Q: The target is a rhodanese domain-containing protein.

Target sequence: MISSFFSKGAYNLDGYHFKNEFTKSSDAVLLDVRTKPEYAPGALPSAIYIDFLGSAFSLELAKLDKAKRYFLYCRSGKRSSSAVSEMRKLGVEAFNLVGGIGTWPK

Starting nanobody sequence: QVQLVESGGGLVQAGGSLRLSCAASGSTSSIADMGWYRQAPGKQRDFLAVIFSTGTTRYADSVKGRFTISRDNAKNTAYLQMNSLKVEDTAVYYCAAESRSNRDKAYWGQGTQVTVSS

Folding the sequences together gives this model.
Amino acid sequence: MISSFFSKGAYNLDGYHFKNEFTKSSDAVLLDVRTKPEYAPGALPSAIYIDFLGSAFSLELAKLDKAKRYFLYCRSGKRSSSAVSEMRKLGVEAFNLVGGIGTWPK
Amino acid sequence: QVQLVESGGGLVQAGGSLRLSCAASGSTSSIADMGWYRQAPGKQRDFLAVIFSTGTTRYADSVKGRFTISRDNAKNTAYLQMNSLKVEDTAVYYCAAESRSNRDKAYWGQGTQVTVSS
């Protein structure tokens, strides 16, 4: 069985579509899944942090409010794409920023 | 616990139009995203379109500009307006829905045949 019903392609959004969907969503959460060294110099405003490569990643996902919509990014979009797949297996609405943090619209 | 029933398929000449409907019944409050796939004989099932609960739509490149997905949340129904149909669009068209609260519960309709003659 695939990791997401509509496949990960349907939930991979370019910067403008990602930001637009985020602003249209009630209870939207921006989620930075980069490593600590990556987000220490700065992250997107209001983002919460769960390191995708961290040993606690699955435990932190299990704590998330499943009623919210999560908007994930990393440096390139690859880790966050994988994280979206994992979150959708748990029944959590999740979207990926294609191309990573650098594609977030200014 | 959710049933999806497609309708609106049939035979149409190339250049013509069809509108497919997908009515959901049962425990419909859990439905988040709805969409359409198609499968031609001997081919893999292809993603066509998805509409999010917010109304945002996404399309496969092969159908952009020709197909339009919409939904009526009050009726728990999704629609696929198909214009400028080509022989290559001949396939069984499947409605699909994903549960908001249970990722292992993807719902599929039984499919409706669309045949485009030249």

A: All structures and binding effects discussed here are predicted by computation rather than measured in a laboratory.

Q: What does R103→P in the binder's CDR3 do?

A: Computed binding goes down. Proline removes a charge and restricts the backbone, but neither design has a reliable pose to explain the drop.

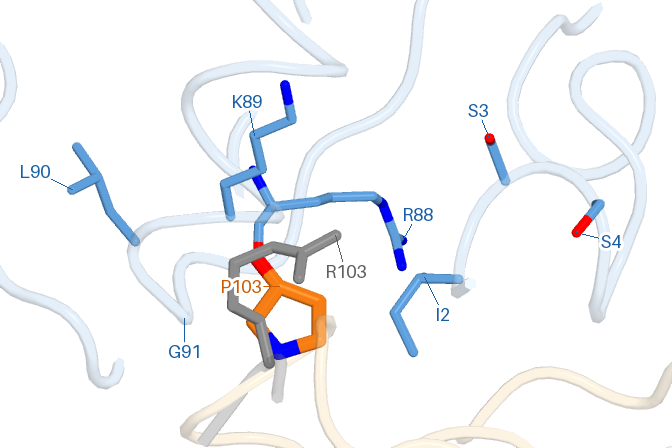
R103→P near target R88 and K89, with the old side chain gray, the new one orange and target residues blue. Only one of the repeated predictions is pictured each time, with dashes for its possible hydrogen bonds; the text goes by what most predictions agree on, which may be fewer bonds.

Q: And an aromatic ring there, R103→Y?

A: It is predicted to weaken binding too. The binder's placement remains uncertain, so no contact accounts for it.

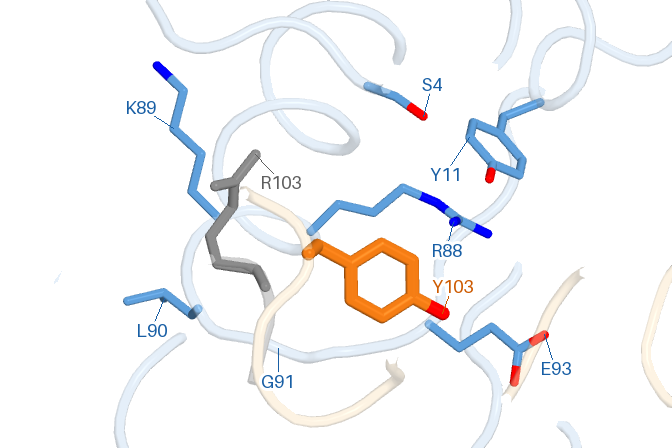
R103→Y near target Y11, R88 and E93.

Q: What about R100→P with A106→L, both in CDR3?

A: The pair is predicted to impair binding. The loop becomes less polar, but there is no dependable pose, and the two effects cannot be separated.

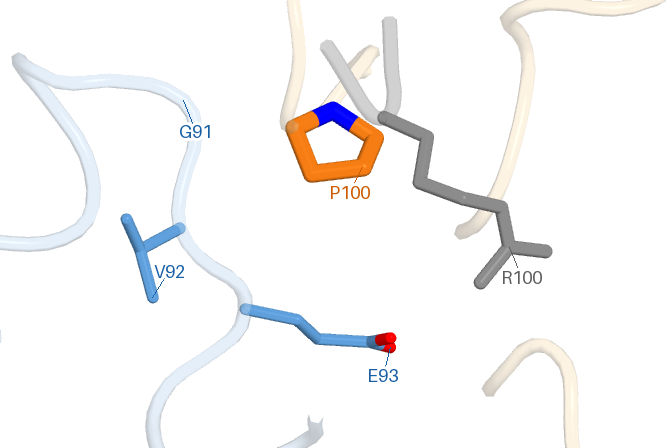
R100→P near target G91, V92 and E93.

Q: Does D104→N in CDR3 matter?

A: Computed binding stays about level. The amide removes a negative charge at similar size, and the pose stays unresolved. The edit is not kept.

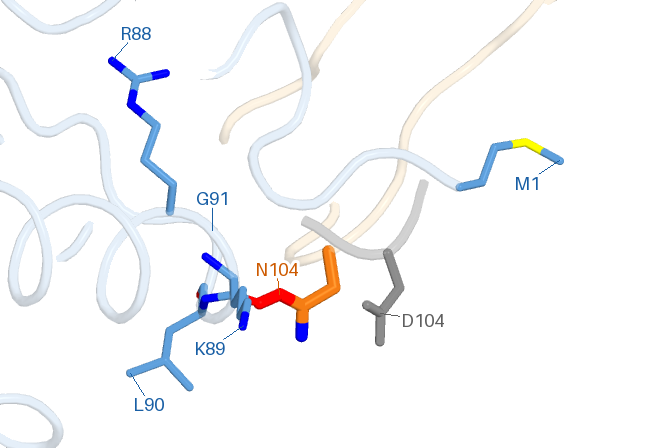
D104→N near target M1, R88 and K89.

Q: How does T54→S in CDR2 fare?

A: Computed binding goes down. Serine lacks threonine's methyl group, though without a trustworthy pose the cause is unclear.

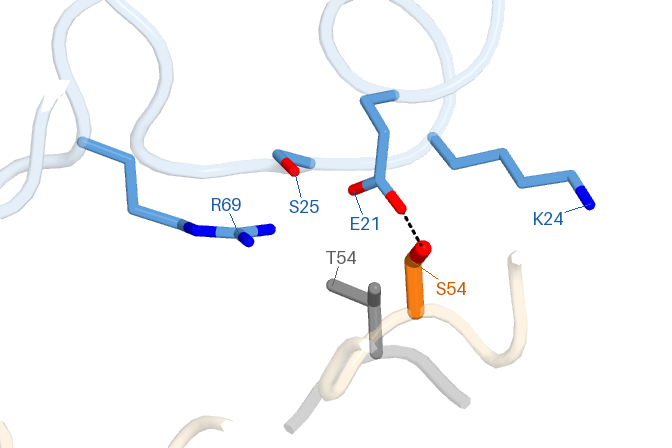
T54→S near target E21 and K24.

Q: And R58→K in CDR2 with E98→D in CDR3?

A: Together they are predicted to weaken binding. Both shorten a side chain while keeping its charge, and no settled interface emerges to interpret.

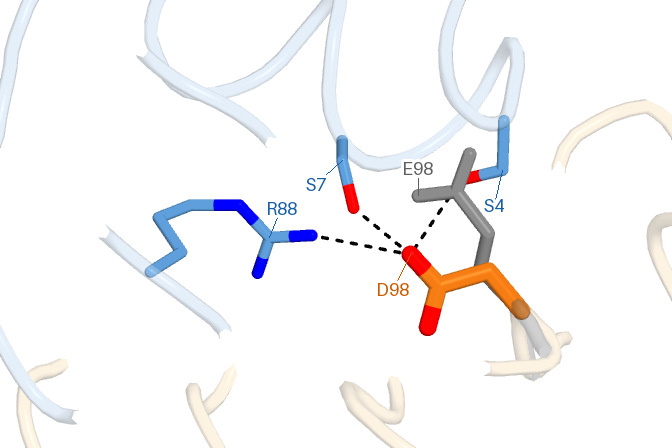
E98→D near target S4, S7 and R88, with the old binder laid onto the new pose.

Q: What about D33→V in CDR1 with T54→S?

A: This variant is predicted to impair binding. Valine replaces an acid with a hydrophobic group, again with no reliable contacts to read. The starting design remains the parent.

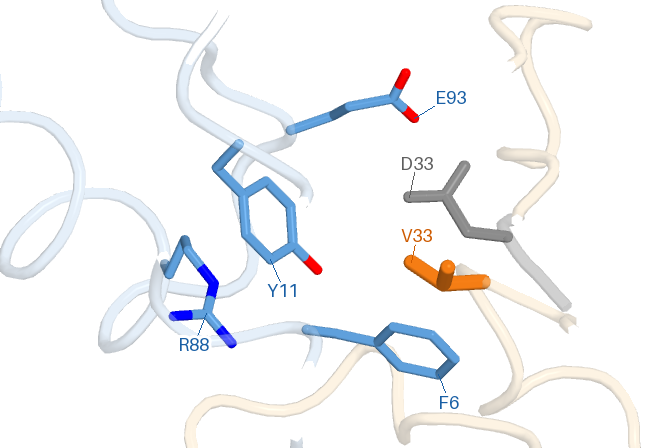
D33→V near target F6, Y11 and R88.

Q: What happens with E98→H in CDR3?

A: Computed binding goes up, and this variant becomes the parent. A credible pose appears, with binder H98 against target F5. A largely neutral ring probably suits that aromatic neighbor better than a carboxylate does.

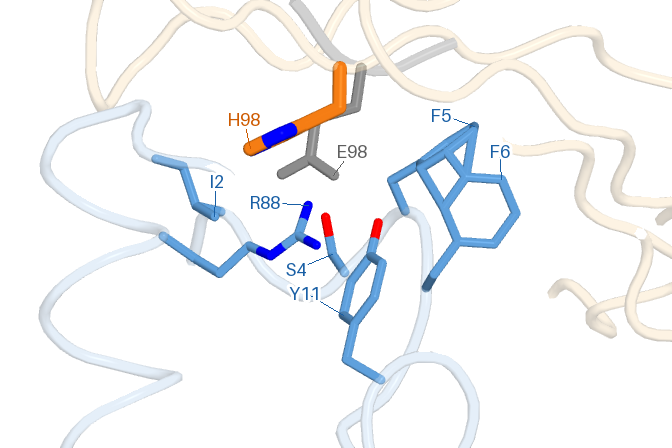
E98→H near target F5, F6 and Y11.

Q: And T56→Q in CDR2 with A96→W in CDR3?

A: Computed binding goes down sharply. In the parent, binder T56 hydrogen-bonds to target E21 and K24, and binder A96 rests against target F5. The variant loses its defined pose. Tryptophan may crowd F5, or glutamine may overreach the polar partners.

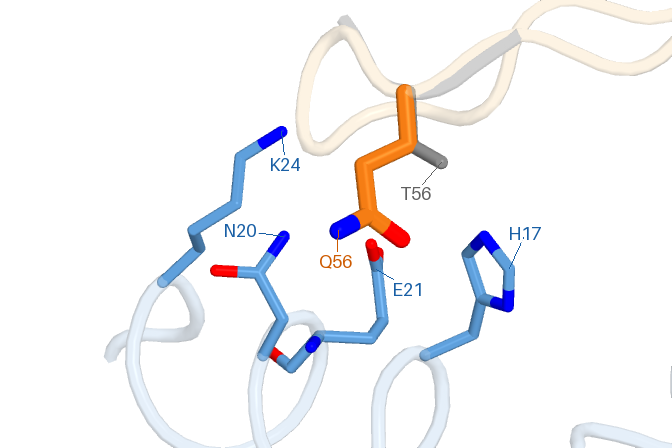
T56→Q near target E21 and K24, with the variant laid onto the parent's pose.

Q: What does the neighboring CDR3 edit A97→Y do?

A: It is predicted to weaken binding. Binder A97 only grazes target F5, and with tyrosine the pose becomes uncertain, suggesting little room for a large ring.

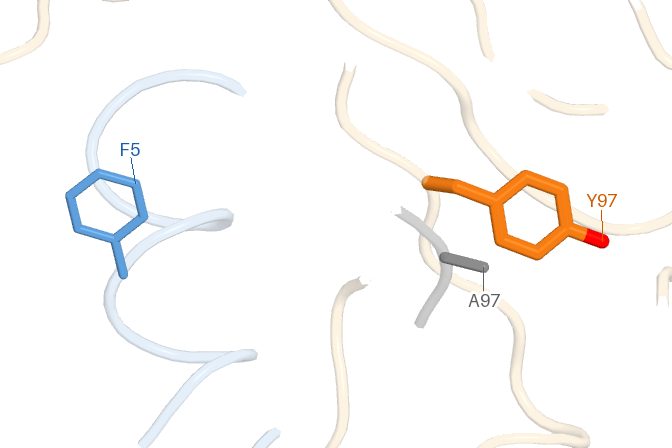
A97→Y near target F5.

Q: How about T54→S with N102→D in CDR3?

A: They are predicted to impair binding severely. Binder T54 hydrogen-bonds to target E21 and lies against E21 and K24, while binder N102 just brushes target L90 and G91. The variant cannot be placed reliably. Either the lost methyl or the added charge could be responsible.

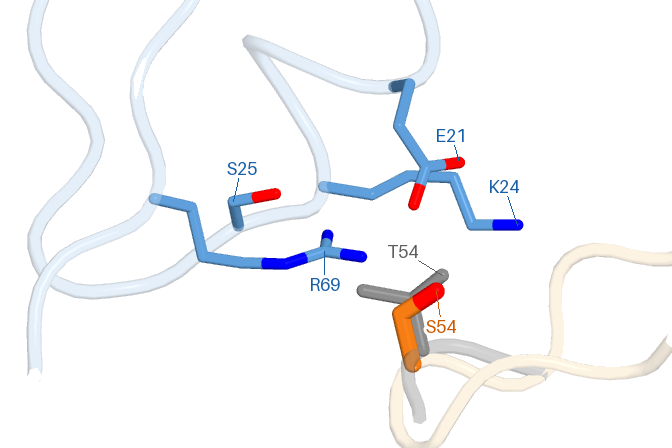
T54→S near target E21 and K24, with the variant laid onto the parent's pose.

Q: What about D104→N with K105→Y in CDR3?

A: Computed binding goes up substantially, and both edits enter the parent. Binder position 104 gives up a faint contact with target K89. Binder K105 has no steady partner, whereas Y105 lies against target R88 and K89. A neutral ring plausibly suits these long, positive side chains better than another positive charge.

Elsewhere, binder F52 gains target L13, and binder H98 meets target R88 and hydrogen-bonds to its backbone. Binder D33 loses target F6, and framework Y37 loses hydrogen bonds to the backbone of target S4 and F5.

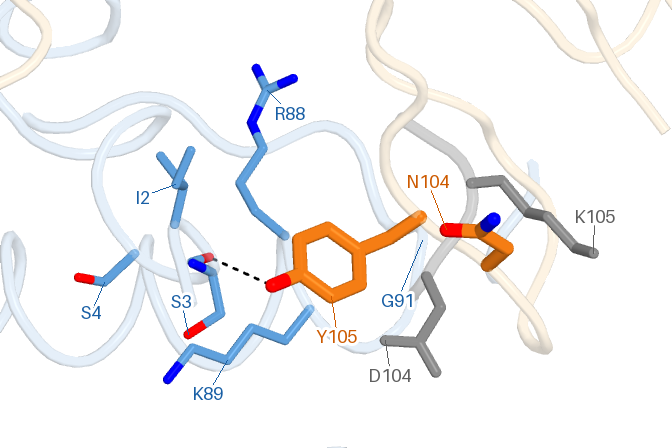
K105→Y and D104→N near target R88, K89 and G91.

Q: What does Y105→Q do to this parent?

A: It is predicted to weaken binding. Glutamine holds no steady contact, so the packing against target R88 and K89 disappears. Binder F52 and H98 also lose packing, which new hydrogen bonds from binder Y37 and R58 to the target backbone apparently cannot offset.

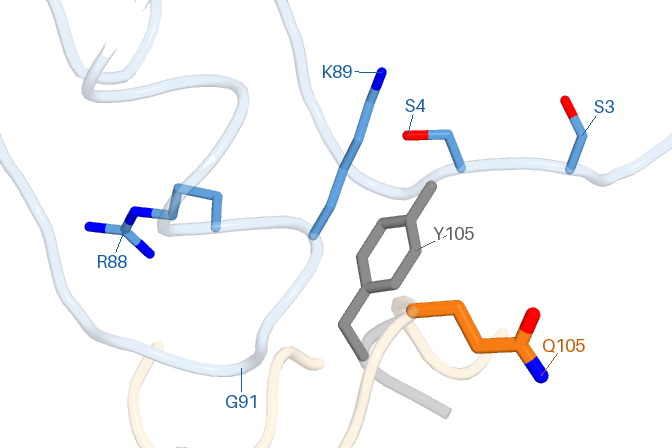
Y105→Q near target R88 and K89.

Q: And the reversal, Y105→K?

A: Computed binding goes down. Lysine finds no lasting partner in place of target R88 and K89, and binder F52 and H98 lose contacts. Since binder N104 is still present, this isolates a contribution from tyrosine, which stays.

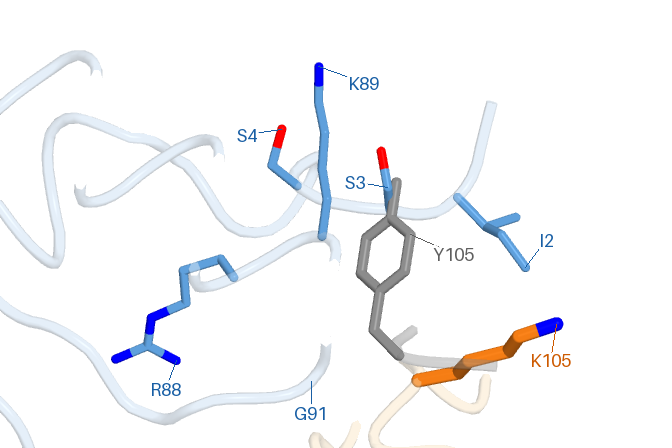
Y105→K near target S4, R88 and K89.

Q: What about D33→R in CDR1 with S53→D in CDR2?

A: Computed binding goes down steeply. Binder D33 touches and hydrogen-bonds to target Y11 and forms a salt bridge with target R88, despite lying near target E93. Binder S53 skims target R69 and E93. The variant has no clear pose. Arginine might repel R88, or the new aspartate might repel E93.

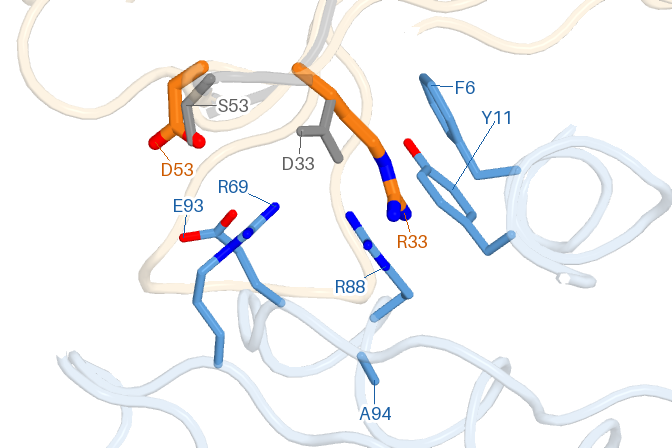
D33→R and S53→D near target Y11, R88 and E93, with the variant laid onto the parent's pose.

Q: And R58→N in CDR2 with R103→P in CDR3?

A: The pair is predicted to improve binding greatly and is carried forward. Binder R58 hydrogen-bonds to the backbone of target N12 and touches L13. N58 keeps both contacts and adds bonds to the backbone of target G9 and A10, perhaps because its short amide fits closer. Binder R103 has no stable contact, while P103 nestles against target G91, V92 and E93.

The pose shifts, adding contacts from binder F47, T54 and T56 to target G9, K24 and H17, respectively. Binder D33 loses both its salt bridge and its closeness to target E93. Neither edit can take sole credit, and proline's predicted cost in the starting design suggests that context matters.

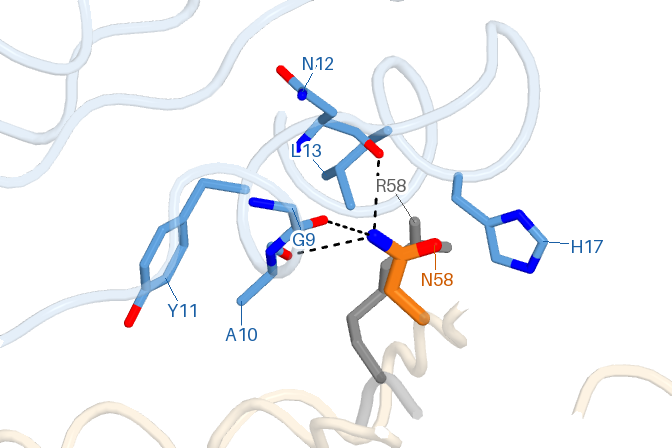
R58→N near target G9, A10, N12 and L13.

Q: What happens with N58→Q?

A: It is predicted to weaken binding greatly. Glutamine touches target A10 and L13 and keeps the bond to the N12 backbone, but loses those to G9 and A10. One extra methylene probably puts the amide out of register.

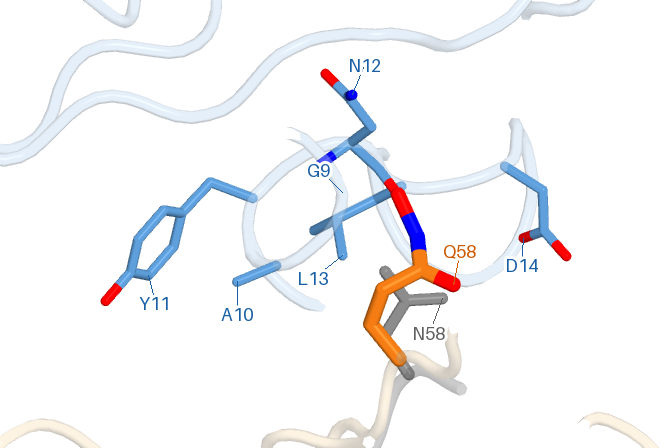
N58→Q near target G9, A10 and N12.

Q: And Y105→Q on the current parent?

A: Computed binding is essentially unchanged, and the parent keeps tyrosine. In the shifted pose, binder Y105 lies along target I2, S3 and S4. Glutamine only brushes these and F5, and binder H98 loses its packing with target F6. The ring seems to matter less once it has left target R88 and K89.

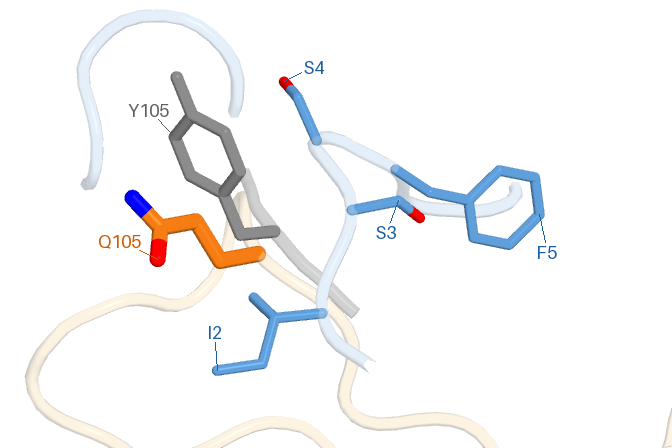
Y105→Q near target I2, S3, S4 and F5.

Q: Which design is best overall?

A: The one carrying R58→N, E98→H, R103→P, D104→N and K105→Y. Its computed binding is far above the start's, and its interface is modelled with confidence.

Its sequence: QVQLVESGGGLVQAGGSLRLSCAASGSTSSIADMGWYRQAPGKQRDFLAVIFSTGTTNYADSVKGRFTISRDNAKNTAYLQMNSLKVEDTAVYYCAAHSRSNPNYAYWGQGTQVTVSS

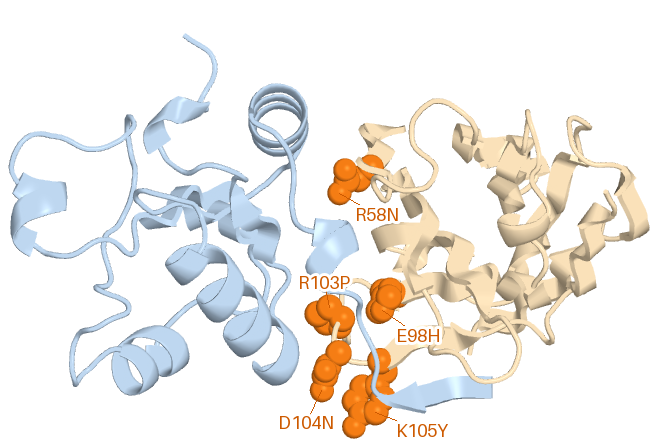
The final complex, with the target pale blue, the binder pale orange and side chains that differ from the start as orange spheres.

Q: What does this target want from a binder?

A: In CDR2, the predictions favor short polar side chains: N58 for the backbone of target G9, A10 and N12, and T54 and T56 for target E21. Binder D33, F52 and H98 gather around target Y11, with the histidine also engaging target F5 and F6.

In CDR3, they favor compact P103, alongside N58, against target G91 to E93. Binder N104, A106 and framework W108 pair backbone to backbone with target F5, S3 and M1, while framework aromatics Y37 and F47 cover target F5, S7, G9 and A10. Binder position 105 accepts tyrosine or glutamine in this pose.

The predictions disfavor glutamine at binder position 58, an acid at 98 and a bulky ring at 97. Bulk at 96, changes to T54 or T56, and altered charges at 33, 53 or 102 also look risky, though that evidence comes mostly from paired edits.